# Changing a minibinder against peptidoglycan lytic exotransglycosylase

The target is peptidoglycan lytic exotransglycosylase from Gammaproteobacteria.

Target sequence: MPENARIREQKQKYLRNKSYLHDVTLRAEPYMYWIAGQVKKRNMPMELVLLPIVESAFNPYATSGANAAGIWQIIPSTGRNYGLKQTHNYDARRDVVASTTAALNMMQRLNKCSTETGC

Starting binder: MKLLRFLSKEEFKKLRRRAEEEPDVVEEFVRMTGLLGGSFTSYLYELLEEDPEEAKREFISFLDFLYDQFFNN

Modelled complex:
């Protein structure tokens, strides 16, 4: 069974629950304005700030069955490629500031490749 | 719910219209996000290759759901 169909079903379940949205709001409130500023600085689409809502409910301790971790659900290899330390006792993918910087840097690089010849 | 102070109702509606009318909006979103490894982004990444119109519908459904949750009284 494709993991994506199961995730879509879970997404709809989570997003219809008002208690869920309250919890997302509480977790996101300290960071959302700063994250939006980081997206704006990079001239990227503002809808990117909505991604942690669906991927992790803004829970930095979220871990998927595929070992995607943190609010951005970054897999280990991507995290290492973008400077997120992952040791036995520390996983920077769960560091909201570091993982946001890494995720936006990756997305910014991919955005530039689509707009420039030679990627 | 005021979590989304950086996006007004009108900016959300504009985004939705752009996603429906401009083919590059969904493609750009998926290209930027699809290799992070998250469940939603991986789903859209695979779906865009198999059924681009369904990927657009899923992206718009995501936007519609959030609009309803954050702006619907």
């Amino acid at each position: 069974m494709p993991e994506n169909a199961r995730i879509r079903e879970q997404k709809q379940k989570y997003l219809r629950n008002k208690s869920y949205l309250h919890d997302v709001t509480l977790r996101a409130e300290p960071y959302m304005y700063w994250i939006a500023g980081q997206v704006k600085k990079r001239n990227m689409p503002m809808e990117l700030v909505l991604l942690p809502i669906v991927e992790s409910a803004f829970n930095p301790y979220a871990t998927s069955g595929a070992n995607a971790a943190g609010i951005w659900q970054i897999i280990p290899s991507t995290g290492r490629n973008y400077g997120l330390k992952q040791t036995h006792n520390y996983d920077a993918r769960r560091d909201v500031v570091a993982s946001t910087t890494a995720a936006l840097n990756m997305m910014q690089r991919l955005n530039k490749c689509s707009t420039e010849t030679g990627c | 719910m005021k979590l989304l102070r950086f996006l007004s109702k009108e900016e959300f509606k504009k985004l939705r219209r752009r996603a429906e009318e401009e083919p590059d909006v969904v493609e750009e979103f998926v290209r930027m996000t699809g290799l992070l490894g998250g469940s939603f982004t991986s789903y859209l990444y695979e779906l865009l290759e198999e059924d681009p119109e369904e990927a657009k519908r899923e992206f718009i459904s995501f936007l519609d759901f959030l609009y309803d949750q954050f702006f619907n009284n």

All structures and outcomes here are computed rather than measured, with each change judged by how a prediction model scores the interface.

## Tryptophan in place of Met32, threonine in place of Leu36

What happens when one binder side chain grows and another shrinks? Predicted affinity is lower, so the starting design remains the parent sequence, the best so far.

Trp32 keeps methionine's partners and adds target Met44 and Gln108. Thr36, however, loses leucine's packing against target Ala103, Met106 and Met107 and its backbone hydrogen bond to Ile75. The loosened loop may be responsible, though the changes are not separated.

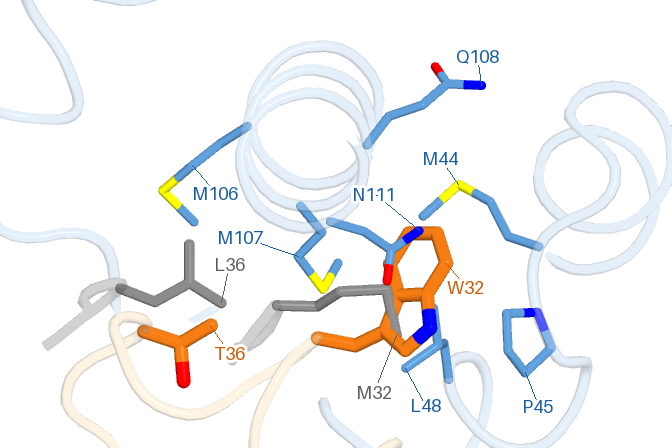
Tryptophan in place of Met32 and threonine in place of Leu36 near target Leu48, Met106 and Met107, with old side chains gray, new ones orange and target residues blue. The close-ups each come from a single predicted structure, whose polar contacts are dashed; some don't hold up in repeat predictions, and the text doesn't count them.

## Tyrosine in place of Phe29, methionine in place of Phe65

How does replacing these phenylalanines fare? The pair scores below the parent sequence and is dropped.

Tyr29 still lies against target Glu47 and Leu48, while Met65 gives up target Leu15 and only grazes Lys11. Either the added hydroxyl or the lost ring could be costly.

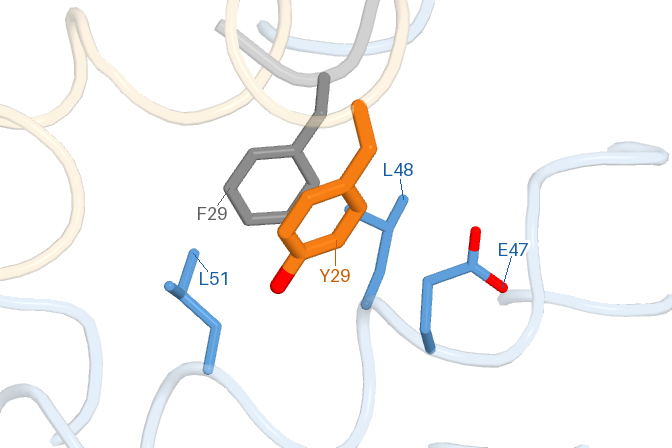
Tyrosine in place of Phe29, beside target Glu47, Leu48 and Leu51.

## Tyrosine in place of Thr33

What does an aromatic ring do here? Computed binding goes down sharply, and threonine stays.

Thr33 nestles against target Leu51 and Met107. Tyrosine cannot be placed reliably, so a shortage of room is only a plausible guess.

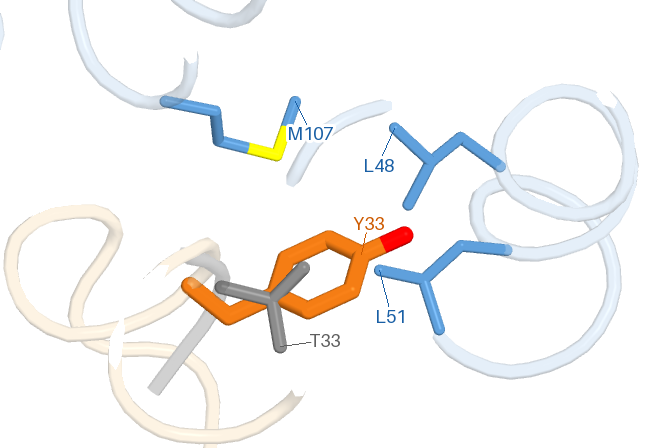
Tyrosine in place of Thr33, near target Leu48, Leu51 and Met107.

## Methionine in place of Leu15

Does a longer, unbranched side chain matter in the binder's first helix? Predicted affinity is much higher, and this design becomes the parent sequence.

Leucine touches target Glu47, whereas methionine also reaches Met46. Elsewhere, binder Arg18 gains a salt bridge to target Glu47, and binder Ser39 hydrogen-bonds to target Glu3 and Arg6. Methionine's flexible reach may help the helix settle.

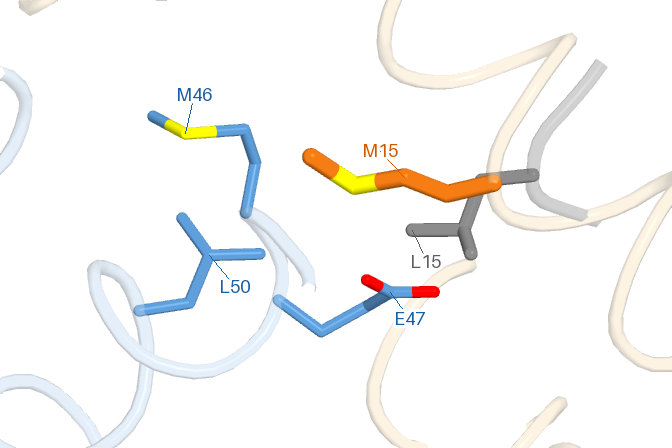
Methionine in place of Leu15, with target Met46, Glu47 and Leu50.

## Arginine in place of Met1, tryptophan in place of Phe29

What comes of pairing a new charge with a larger ring? The result is far inferior by the score, and neither change is kept.

Met1 rests on target Leu21, His22 and Thr25, but arginine finds no stable partner. Trp29 adds target Leu51 and a hydrogen bond to the Glu47 backbone, while binder Leu35 and Ser39 lose hydrogen bonds. The losses seem to outweigh the gains.

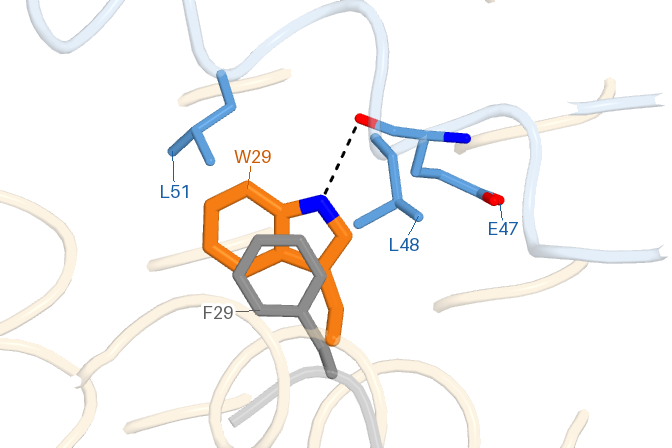
Tryptophan in place of Phe29, beside target Glu47, Leu48 and Leu51.

## Glycine in place of Arg5, lysine in place of Tyr43

What if one positive charge goes and another appears? The pair is predicted to be helpful, and both changes join the parent sequence.

Arg5 has no lasting contact, and glycine only brushes target Tyr33. Lys43 loses tyrosine's packing against target Asn4 and Ile7. The benefit may be indirect, since binder Phe6, Phe65 and Leu66 gain contact with target Met46, Tyr20 and Ile53, respectively. Neither change can be credited alone.

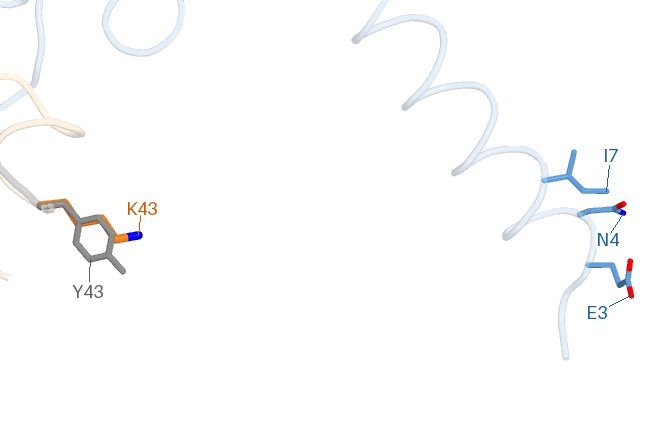
Lysine in place of Tyr43, near target Glu3, Asn4 and Ile7.

## Phenylalanine in place of Leu4

How does the binder's opening loop take another ring? Computed binding is about level, so leucine stays.

The side chain leaves target Leu50 for Ala28, Glu29 and Met32, apparently exchanging one patch for another of similar worth.

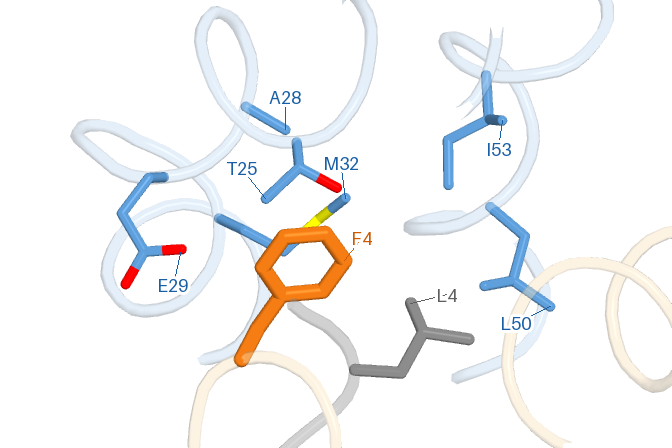
Phenylalanine in place of Leu4, with target Ala28, Glu29, Met32 and Leu50.

## Phenylalanine in place of Leu7, serine in place of Thr41

What follows from adding a ring and removing a methyl group? The pair is predicted to be harmless but brings no gain, and is not kept.

Leu7 skims target Met46, while phenylalanine packs against Met32, Met46, Val49 and Leu50. Ser41 retains the hydrogen bonds to target Glu55 but loses Leu51. These effects may cancel.

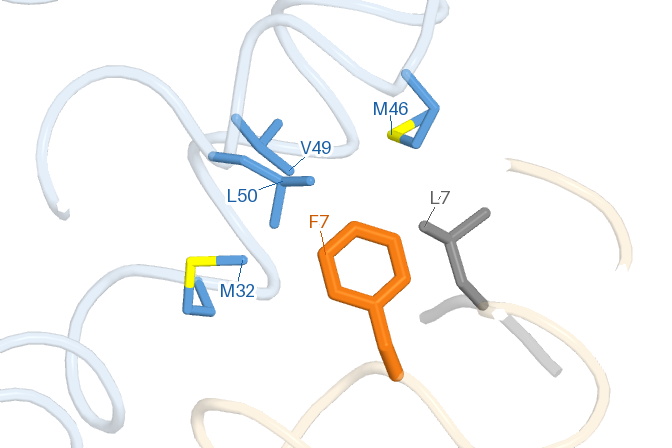
Phenylalanine in place of Leu7, among target Met32, Met46, Val49 and Leu50.

## Tyrosine in place of Phe6, lysine in place of Glu28

Do an extra hydroxyl and a reversed charge matter? Predicted affinity hardly moves, and the parent sequence stands.

Tyr6 keeps target Met32, Ala36 and Met46 but loses Val49. Glu28 barely reaches target Ser114, whereas lysine hydrogen-bonds to target Asn111, with no evident net benefit.

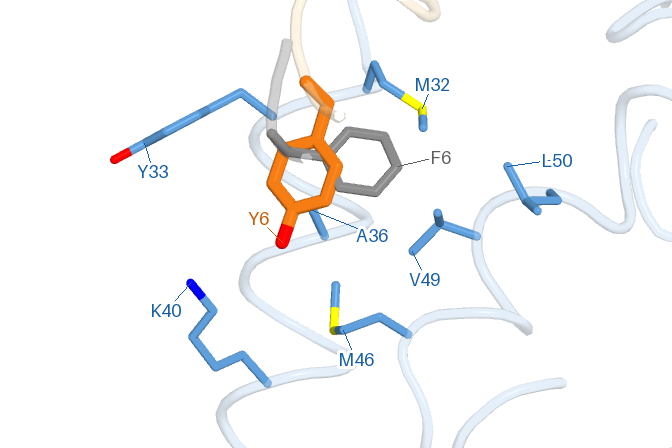
Tyrosine in place of Phe6, near target Met32, Ala36, Met46 and Val49.

## Asparagine in place of Phe6, serine in place of Gly38

How do small polar side chains suit these loop positions? The design scores far below the parent sequence and is discarded.

Asn6 touches target Tyr33 and Ala36 but abandons the nonpolar Met32, Met46 and Val49. Ser38 hydrogen-bonds to target Glu55, yet its loop loses backbone bonds to target Gln73, Ile75 and Thr78. Glycine may permit a shape that serine resists, though either change could dominate.

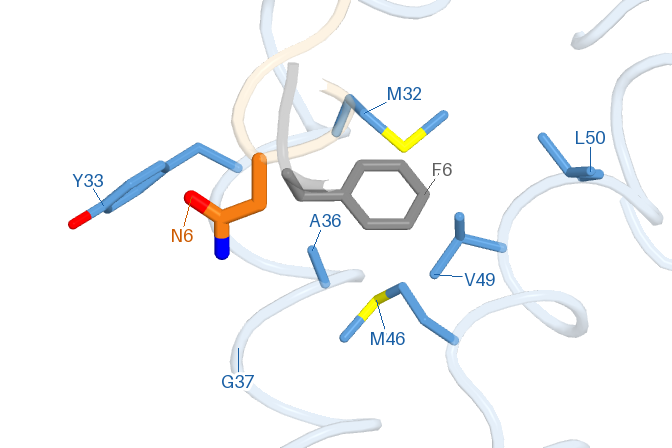
Asparagine in place of Phe6, with target Met32, Tyr33, Ala36 and Met46.

## Glutamine in place of Leu36

What does an amide do at this loop position? It is predicted to be harmful, so leucine remains.

Glutamine hydrogen-bonds to the backbone of target Trp72 and keeps Met106, but loses Ala103, Met107 and the backbone bond to Ile75. As threonine also suggests, this site appears to prefer nonpolar bulk.

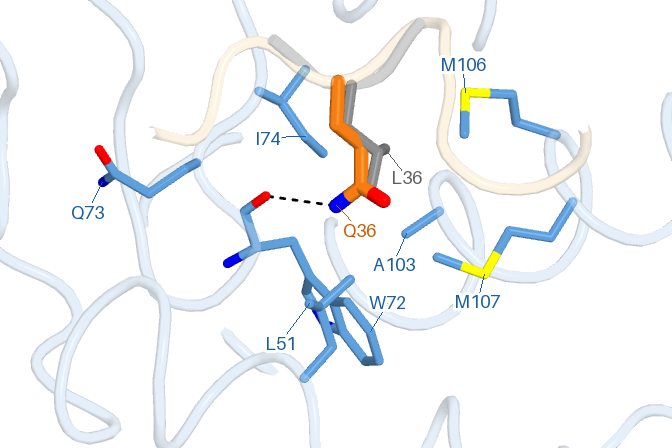
Glutamine in place of Leu36, among target Trp72, Ala103, Met106 and Met107.

## Methionine in place of Thr41

How does trading a hydroxyl for length turn out? Computed binding goes down, and threonine is retained.

Methionine preserves contact with target Leu51 and the backbone bond to Glu55, but loses the side-chain hydrogen bond. Serine keeps that bond in the earlier neutral pair, which suggests that the hydroxyl or small size matters.

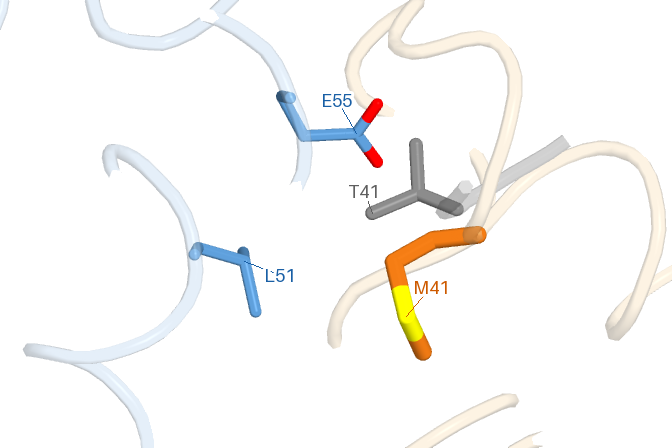
Methionine in place of Thr41, beside target Leu51 and Glu55.

## Tryptophan in place of Phe29

What does the larger ring do alone? It is inferior by the score and is not adopted.

Tryptophan again adds target Leu51 and a bond to the Glu47 backbone, but binder Phe40 loses its own contact with target Leu51. The extra bulk may displace useful packing.

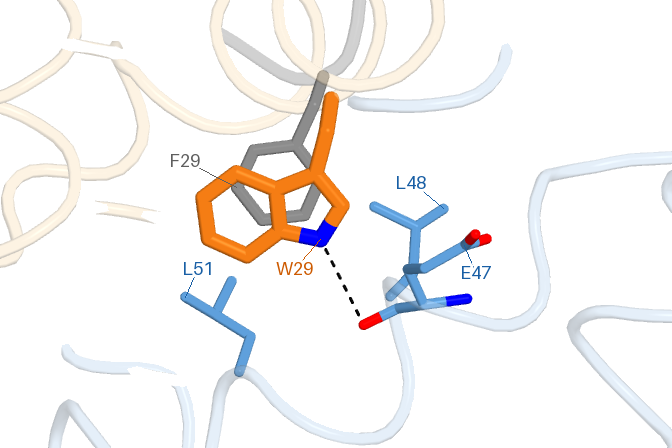
Tryptophan in place of Phe29, with target Glu47, Leu48 and Leu51.

## Methionine in place of Leu35

Does a more flexible side chain matter here? Predicted affinity is essentially unchanged, and leucine stays.

Methionine keeps target Met106 and the backbone bond to Thr78 while losing Leu110, so that last contact seems dispensable.

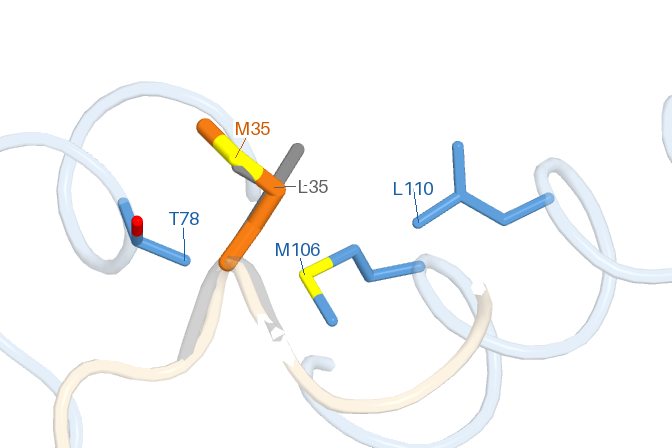
Methionine in place of Leu35, near target Thr78, Met106 and Leu110.

## Methionine in place of Phe6, histidine in place of Gln69

What happens when both ends of the binder change? The design scores about level with the parent sequence and is not carried forward.

Met6 keeps phenylalanine's partners and adds target Tyr33, suggesting that nonpolar bulk counts more than aromaticity. His69 swaps a hydrogen bond to target Asn17 and contact with Leu21 for packing against Asn17 and Tyr20.

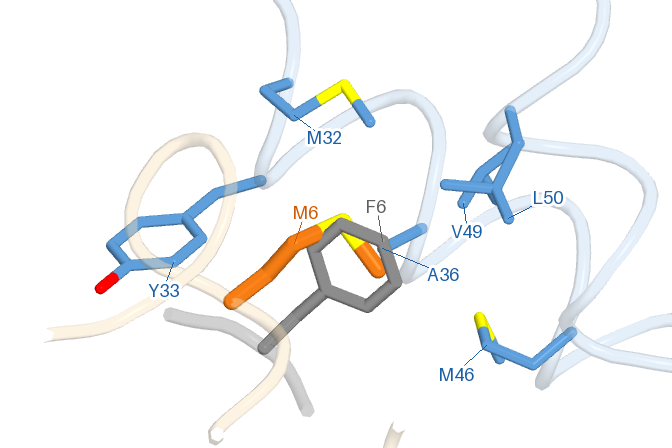
Methionine in place of Phe6, among target Met32, Tyr33, Ala36, Met46 and Val49.

## Methionine in place of Phe29

How does the same exchange fare in the binder's second helix? Predicted affinity is lower, so phenylalanine stays.

Methionine retains target Glu47 and Leu48 and adds Pro45, but binder Phe40 again loses target Leu51. Taken with tryptophan, this suggests that phenylalanine's particular shape matters.

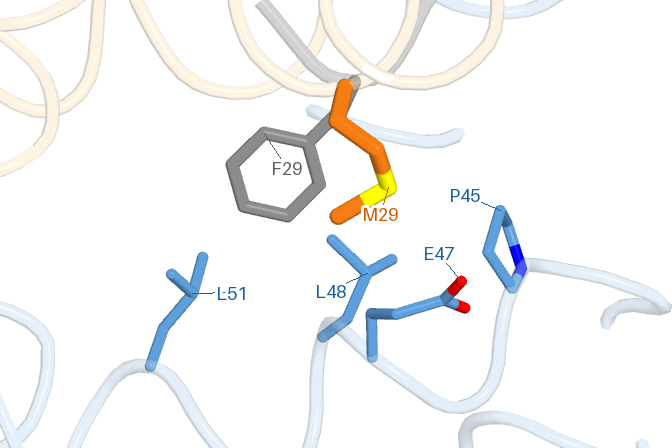
Methionine in place of Phe29, beside target Pro45, Glu47, Leu48 and Leu51.

## Alanine in place of Leu36, aspartate in place of Phe65

What if one side chain is shortened and another made acidic? The pair is predicted to be harmful and is set aside.

Ala36 makes only glancing contacts, losing leucine's packing and the backbone bond to target Ile75. Asp65 leaves target Tyr20 without finding a steady partner. Lost nonpolar contact at either site could explain the result.

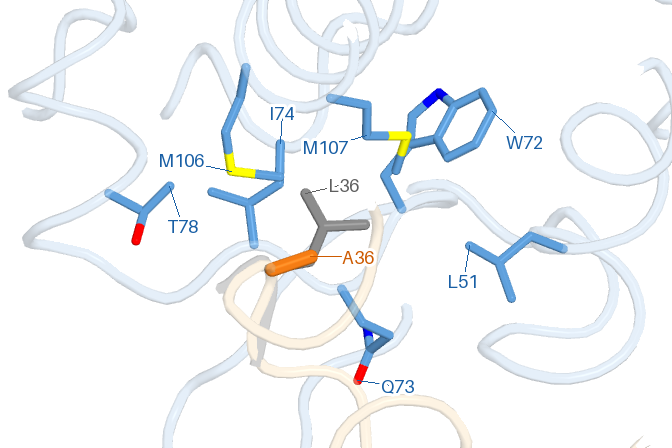
Alanine in place of Leu36, near target Gln73, Ile74, Met106 and Met107.

## What the predictions favor

The best design carries glycine in place of Arg5, methionine in place of Leu15 and lysine in place of Tyr43, and its predicted affinity is far higher than the starting binder's.

Final binder: MKLLGFLSKEEFKKMRRRAEEEPDVVEEFVRMTGLLGGSFTSKLYELLEEDPEEAKREFISFLDFLYDQFFNN

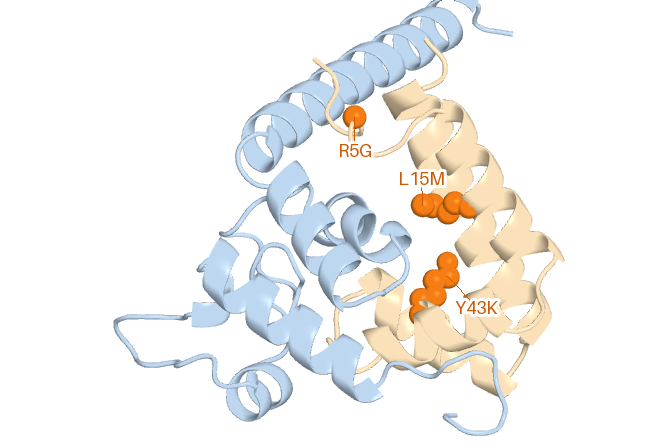
The final complex, with the target pale blue, the binder pale orange and the changed side chains as orange spheres.

The predictions favor a binder loop whose Leu35, Leu36 and Gly38 make backbone hydrogen bonds to target Thr78, Ile75 and Gln73, with binder Leu36 packed against target Ala103, Met106 and Met107. Nearby, target Glu55 appears to suit a small hydroxyl-bearing residue at binder position 41.

Along the target stretch from Met46 to Leu51, the favored binder residues are methionine at 15, phenylalanine at 29, compact threonine at 33 and a large, mostly nonpolar side chain at 6.

The predictions argue against small or polar residues at binder position 36, a bulky ring at 33, and new hydrogen bonds gained at the expense of existing packing.